The target is a DUF4919 domain-containing protein from Flavobacteriaceae.

Target sequence: MQAFIITIALSLFTAIGLNAQTQYEQEMTRALELWEDQKPEEAANLFERIAGAEAENWLPYYYASQIKIVESFPVTNRAQKEQMLTEAQNLLDKAKNRNADKIEIMILQAMLHTSRLTIDPSTYGMKLAPVISGIYSEASKLAPDNPRLFLSKTEWDMGTAAYYGEDPKKYCPTLEAGLELFAEEDHAPTVAPAWGEERMKKLIEQTCNNK

Starting minibinder sequence: SSWAEKALELYERFQEKAKELLAKSGGDEEARRQAFMYAIAALFLLVLYSNGFRDDFISGRRR

Predicted complex (target, then binder):
Amino acid sequence: MQAFIITIALSLFTAIGLNAQTQYEQEMTRALELWEDQKPEEAANLFERIAGAEAENWLPYYYASQIKIVESFPVTNRAQKEQMLTEAQNLLDKAKNRNADKIEIMILQAMLHTSRLTIDPSTYGMKLAPVISGIYSEASKLAPDNPRLFLSKTEWDMGTAAYYGEDPKKYCPTLEAGLELFAEEDHAPTVAPAWGEERMKKLIEQTCNNK
Amino acid sequence: SSWAEKALELYERFQEKAKELLAKSGGDEEARRQAFMYAIAALFLLVLYSNGFRDDFISGRRR
Repeated sequence: MQAFIITIALSLFTAIGLNAQTQYEQEMTRALELWEDQKPEEAANLFERIAGAEAENWLPYYYASQIKIVESFPVTNRAQKEQMLTEAQNLLDKAKNRNADKIEIMILQAMLHTSRLTIDPSTYGMKLAPVISGIYSEASKLAPDNPRLFLSKTEWDMGTAAYYGEDPKKYCPTLEAGLELFAEEDHAPTVAPAWGEERMKKLIEQTCNNK
Repeated sequence: SSWAEKALELYERFQEKAKELLAKSGGDEEARRQAFMYAIAALFLLVLYSNGFRDDFISGRRR
């Protein structure tokens, strides 16, 4: 009788905990699915609503900012692109105020500056290129084994090297080392940042296997 | 598709601008710097287009 009551109580306690975690992860997954379903504005709006309900979680603001940054890259209308990046910066700052992972925030900040650079390279390039390089340099000292940092910094460095006429195949050992970092990464929790491995594989295929 | 098409268009514009600035530069250091910035931006956009940058954020979340 007593062992049965304890077993029931433990099961109820575990189910309550799993249900709460499942609700947050379900909402986060639903927001990511909206982006996959080509509804980036709805996805970002849902992430902001989740952030309102989950005051301690930085990830919803991180993803809302990331969506705006990623979706901004090909935008050609200057006023629209400036507005998207202003909104992305505000969301990024909100994630920082929730004690976000410093390295993931630094990567996202560098991507934001890169998209702003592509608004008008003549105006922004000389100002922002050193800032972007500085962010990646500092982050690499703090977390040399972060696979998303390794990928993002390497992509940035390859762009610079290609301009000077350097053979991008010189980066192949670096890219292969980066793929190993993804293989070693801890995969919890399920909604944490996990992007980059497929992009690393494609980059290796295009850079190292291309004749 | 719309993202990818626009990214490729922007790449092509930056490549043309870089070529234009280099044709003018002669010894003009400022024009060379501007061409450099457009070339870097173009190559970065091409890398992102080619390696599935947008789709990686979308698809990679579901591992």

All structures and binding effects here are computational predictions, with no experimental measurements behind them.

### Variant 1: A7R, A35Y, F36H, A41I

According to the structural model, these edits sharply decrease binding relative to the starting design, the initial lead. No reliable pose emerges. Originally, the binder's Phe36 and Ala41, in helix 2, rest on the target's Tyr163 and Pro121. A more polar ring or added bulk may spoil that fit.

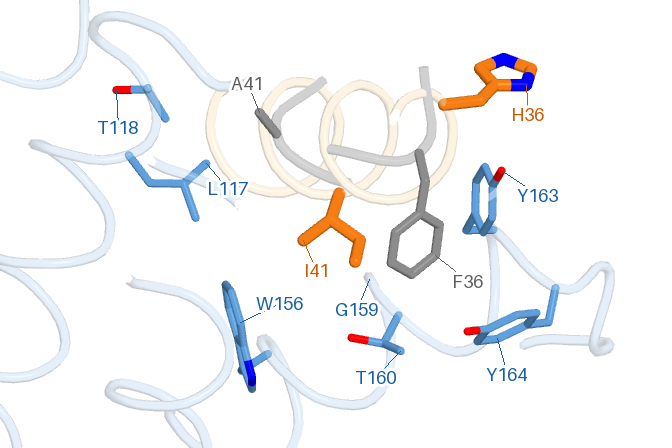
A41I and F36H, overlaid on the earlier pose near target Thr118 and Tyr163, with old side chains gray, new ones orange and target residues blue. Dashes in these pictures mark polar contacts in a single prediction; a bond that most other predictions lack is treated as absent in the text.

### Variant 2: F36R, A41P, F44L

This variant's predicted grip is far looser than before, again without a reliable pose. The edits remove two binder rings, including Phe44, which lies against the target's Phe73, Thr114, Glu155 and Trp156. Proline may also distort helix 2, but the effects cannot be separated.

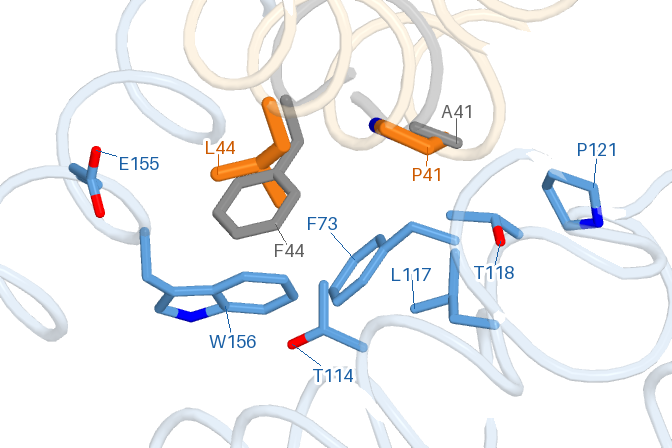
F44L and A41P near target Phe73, Pro121 and Trp156.

### Variant 3: R32E, L43E, I58V

The binder with these edits should bind more avidly than the current lead, and replaces it. Its Glu43 keeps leucine's contact with target Ala162 and adds Gly159. Binder Val58, in helix 3, covers the target's Trp35 and Glu36 as isoleucine did, while position 32 still has no steady partner. These modest changes do not clearly explain the gain.

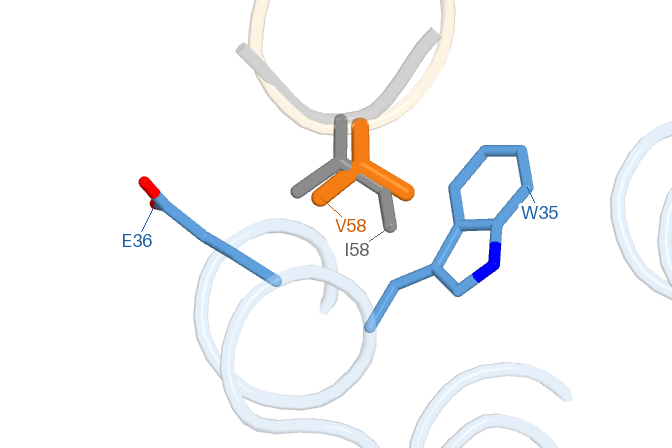
I58V beside target Trp35 and Glu36.

### Variant 4: W3F, K6G, R61Y, R62L

In the model, these edits decrease binding. In binder helix 1, Phe3 cannot donate tryptophan's hydrogen bond to the backbone of target Val70, and Gly6 only grazes target Pro74. Binder Leu62 forfeits a salt bridge to target Glu36, while Tyr61 trades arginine's several hydrogen bonds for one to target Gln66. New packing apparently fails to repay the polar losses.

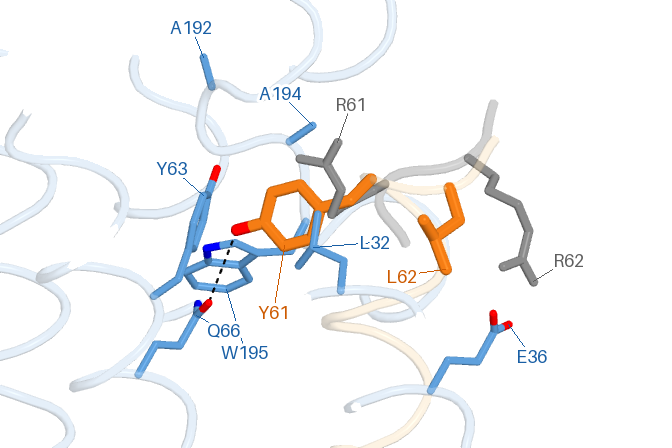
R61Y and R62L near target Leu32, Glu36 and Gln66.

### Variant 5: R61W

The R61W variant's predicted grip is tighter than before, making it the current lead. Binder Arg61 touched target Leu32 and hydrogen-bonded to Tyr63 and the backbone of residues 190–192. Tryptophan gives up those bonds and lies along the target helix bearing Thr29, Leu32 and Glu33. Covering this surface with a broad ring seems worth more than tethering a flexible, well-hydrated arginine.

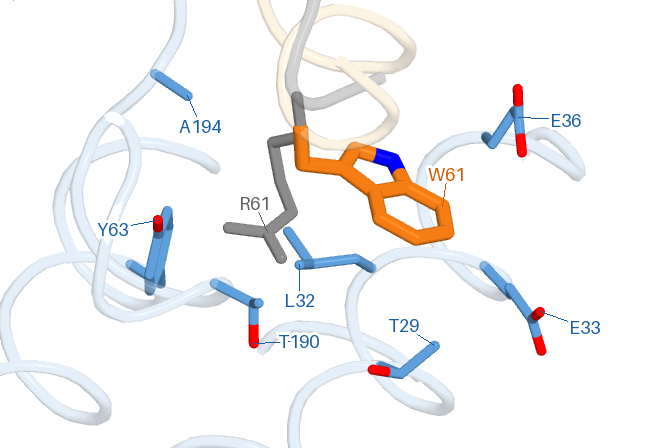
R61W beside target Thr29, Leu32 and Glu33.

### Variant 6: R33Q

The binder with R33Q should bind about as avidly as the current lead, and the edit is not kept. Its Arg33, in helix 2, leans on target Met126, whereas glutamine finds no lasting partner. That contact appears dispensable.

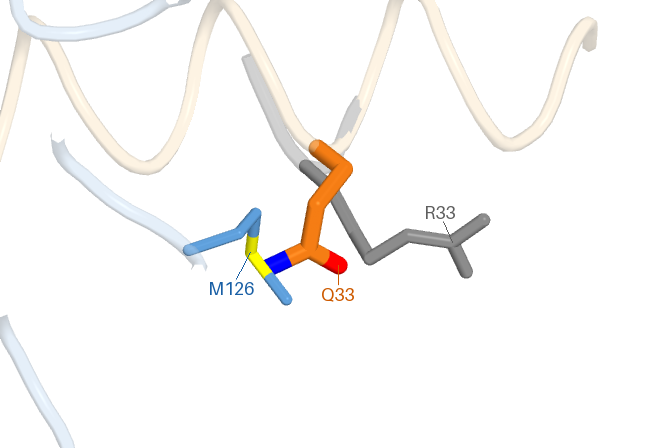
R33Q near target Met126.

### Variant 7: W3Y, M37F, L45F, N51T

According to the model, these edits increase binding, and all four enter the current lead. Binder Phe37 retains methionine's contacts with the target's Pro121, Gly125 and Met126 and extends to Ala129. Binder Phe45 settles on target Thr118, whereas leucine only brushed Phe73.

The binder's Tyr3 preserves the hydrogen bond to target Val70, and its Thr51 loses one to target Glu155 but stays against Arg199 and Leu203. Wider nonpolar coverage plausibly helps, though no single edit can be credited.

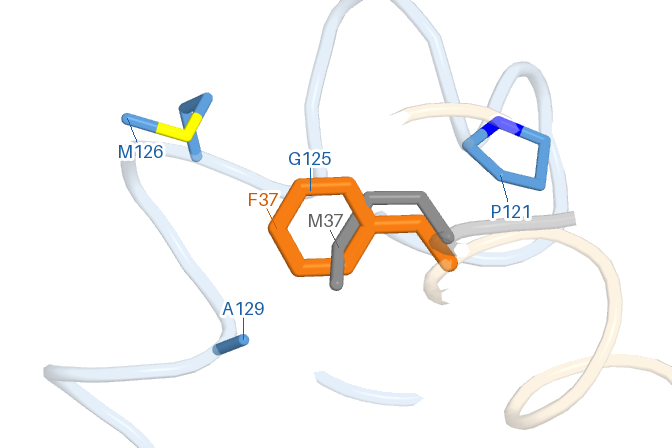
M37F against target Pro121, Gly125, Met126 and Ala129.

### Variant 8: L10M, F37R, F53W, R63Q

The computed grip of this variant is much looser than before. Binder Arg37 abandons most of phenylalanine's nonpolar patch and hydrogen-bonds to target Tyr163. Binder Trp53, though larger than phenylalanine, loses the target's Val70 and Met111, suggesting a poor fit. At the binder's tail, Gln63 drops the salt bridge to target Glu198, while Met10 keeps leucine's partners.

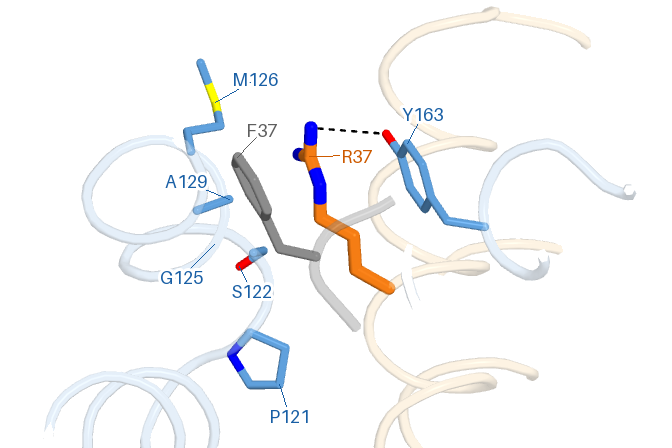
F37R near target Pro121, Met126 and Tyr163.

### Variant 9: A41S, E43L, D56T, S59N

This binder should bind far less avidly than the current lead. In helix 3, the lead's Asp56 forms a salt bridge with target Arg199 and hydrogen bonds to the backbone of Gly196 and Arg199. Neutral threonine keeps only packing on Arg199, a likely cost. Binder Ser41 and Leu43 also loosen contact with target Thr118 and Gly159, respectively, while position 59 stays marginal.

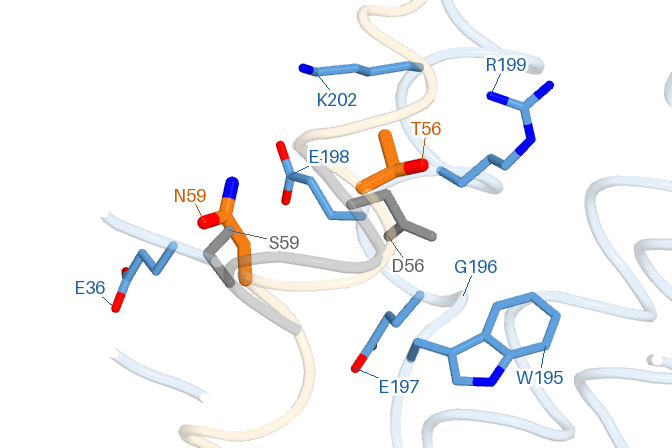
D56T and S59N near target Glu36, Gly196 and Arg199.

### Variant 10: Y3V

The model indicates that Y3V greatly decreases binding. Valine still touches target Pro74 but loses tyrosine's packing and backbone hydrogen bond with Val70. Tryptophan and tyrosine both make this bond, and phenylalanine and valine cannot, so binder position 3 seems to need a ring carrying a donor.

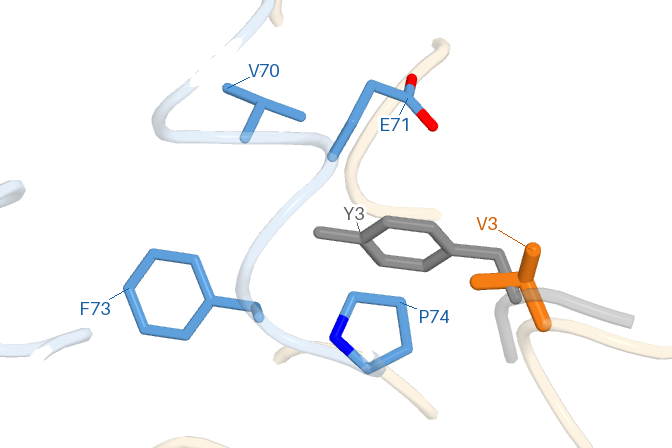
Y3V near target Val70 and Pro74.

### Variant 11: L22F, D56I, W61Y

This variant's modelled grip is far looser than before. Binder Ile56 touches the target's Glu198, Arg199 and Lys202 without aspartate's salt bridge or hydrogen bonds. Binder Tyr61 leaves target Thr29 and Glu33 and hydrogen-bonds to Gln66 and Trp195, evidently too little to compensate. Binder position 22 remains peripheral.

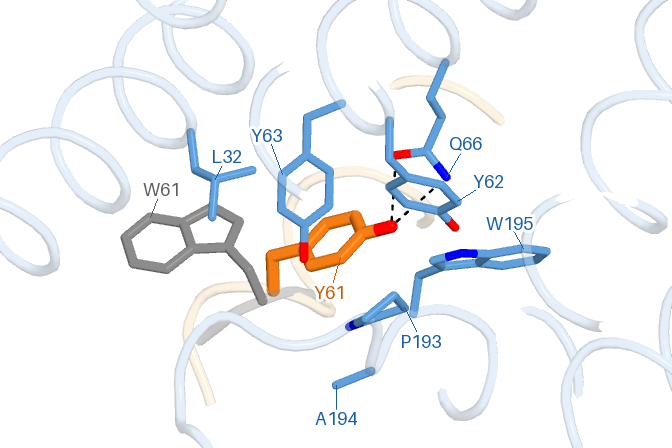
W61Y among target Leu32, Tyr63, Gln66 and Trp195.

### Variant 12: L22N, F36Y, Y38L, A41Q

With these edits, the binder should bind much less avidly than the current lead. The pose shifts, pulling its Tyr3 off the target's Val70 and Pro74. Binder Tyr36 loses phenylalanine's hold on target Thr160, Tyr163 and Tyr164, and Gln41 leaves target Thr118 for Gly159 and Tyr163. Glutamine may be too large for alanine's place, although the accompanying edits leave that uncertain.

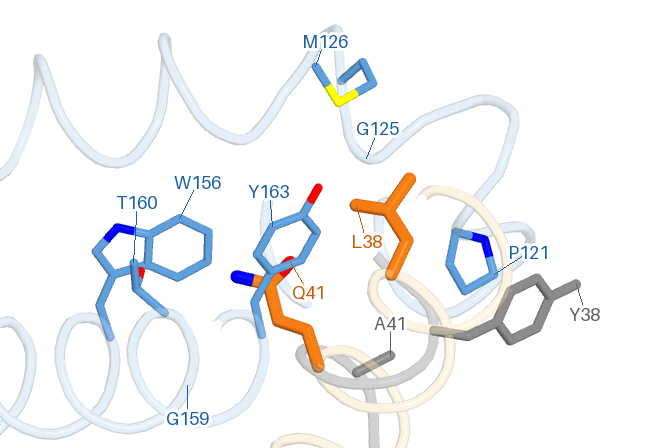
Y38L and A41Q near target Pro121, Met126 and Tyr163.

### Variant 13: F14R

In the structural model, F14R severely decreases binding. The binder's Phe14, in helix 1, rests on the target's Thr118 and Pro121. Arginine makes no stable contact, and the binder adopts another pose. This uncharged patch probably offers a cation nothing to replace the water it would shed.

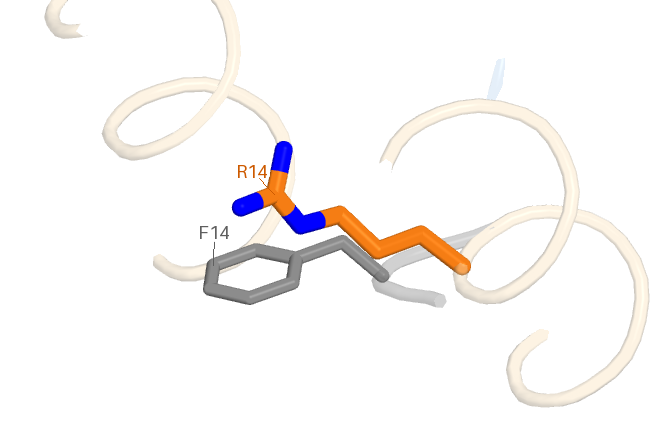
F14R, with the old binder overlaid on the new pose and no target residue near enough to draw.

### Variant 14: D56N, S59Y, R63D

The predicted grip here is much looser than before. Binder Asn56 has nearly aspartate's shape yet loses the salt bridge to target Arg199 and both backbone hydrogen bonds, suggesting that charge matters. Binder Asp63 also loses arginine's links to target Ala194 and Glu198, and the latter may repel it. Binder Tyr59 finds no partner.

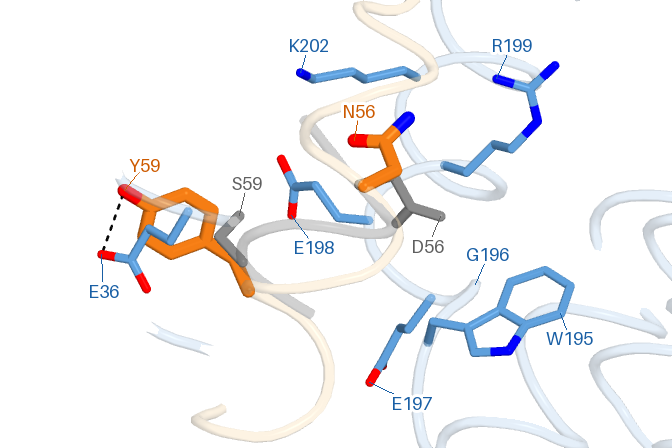
D56N and S59Y near target Glu36, Gly196 and Arg199.

### Variant 15: F14Y, A35V, S50D, R54I

This binder should bind far less avidly than the current lead. Its Ile54 keeps target Val70 but loses arginine's salt bridge to Glu71 and hydrogen bond to the Trp35 backbone. Binder Asp50 gives up serine's bond to target Gln206. These losses may outweigh a new hydrogen bond from binder Tyr14 to target Thr118 and closer packing of Val35 on target Tyr163.

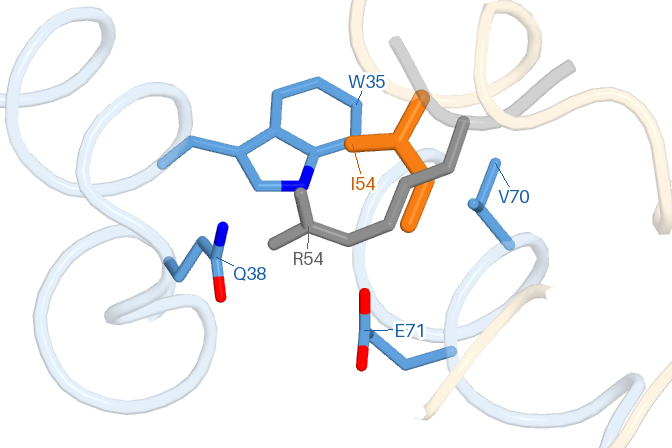
R54I near target Trp35, Val70 and Glu71.

### Variant 16: A35Q, Y38L, R63Q

According to the model, these edits strongly decrease binding. The pose changes: binder Leu38 moves from tyrosine's partner, target Pro121, to Gly125 and Met126, while Gln63 exchanges target Ala194 and Glu198 for His187. Y38L appears in two displaced variants, but never alone, so the cause remains open.

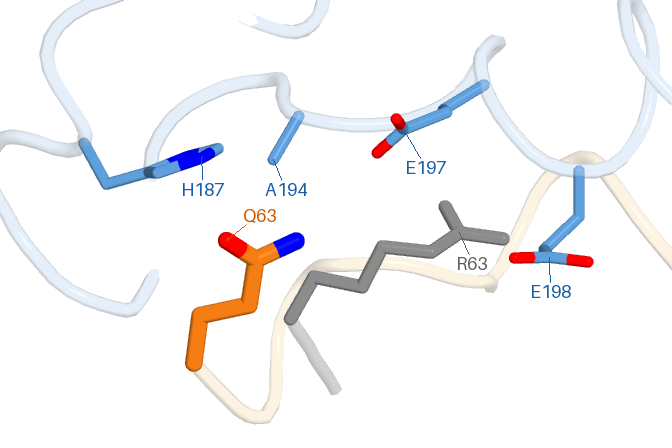
R63Q near target His187, Ala194 and Glu198.

### What the target favors

The best design is variant 7, carrying W3Y, R32E, M37F, L43E, L45F, N51T, I58V and R61W. It is predicted to bind far better than the starting design, with a confidently modelled interface.

Final sequence: SSYAEKALELYERFQEKAKELLAKSGGDEEAERQAFFYAIAAEFFLVLYSTGFRDDFVSGWRR

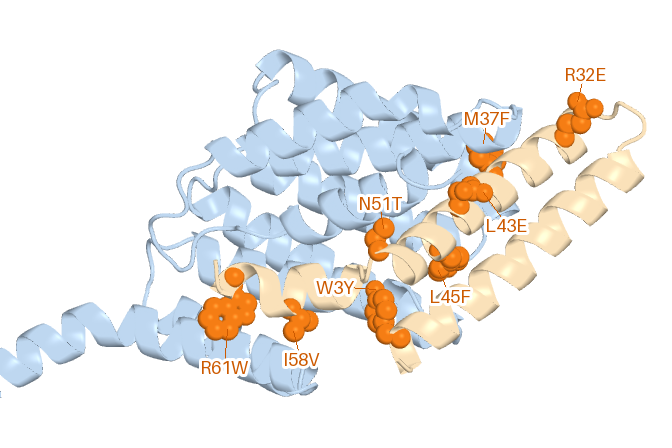
The final complex, with the target pale blue, the binder pale orange and side chains changed from the start as orange spheres.

The predictions favor aromatic coverage of the target's nonpolar patches. Single edits give the clearest evidence: binder position 3 prefers a ring that hydrogen-bonds to target Val70, position 14 a nonpolar ring on Thr118 and Pro121, and position 61 tryptophan on Thr29, Leu32 and Glu33. Binder phenylalanines at 36, 37, 44, 45, 53 and 57 supply much of the remaining packing, while position 33 tolerates losing its contact.

Combined edits suggest, less firmly, keeping alanine at binder position 41 and preserving the charge pairs: binder Asp56 with target Arg199, and binder Arg54, Arg62 and Arg63 with target Glu71, Glu36 and Glu198, respectively. The predictions disfavor arginine on the patch around target Pro121, a small side chain at binder position 3, and trading these salt bridges for neutral packing.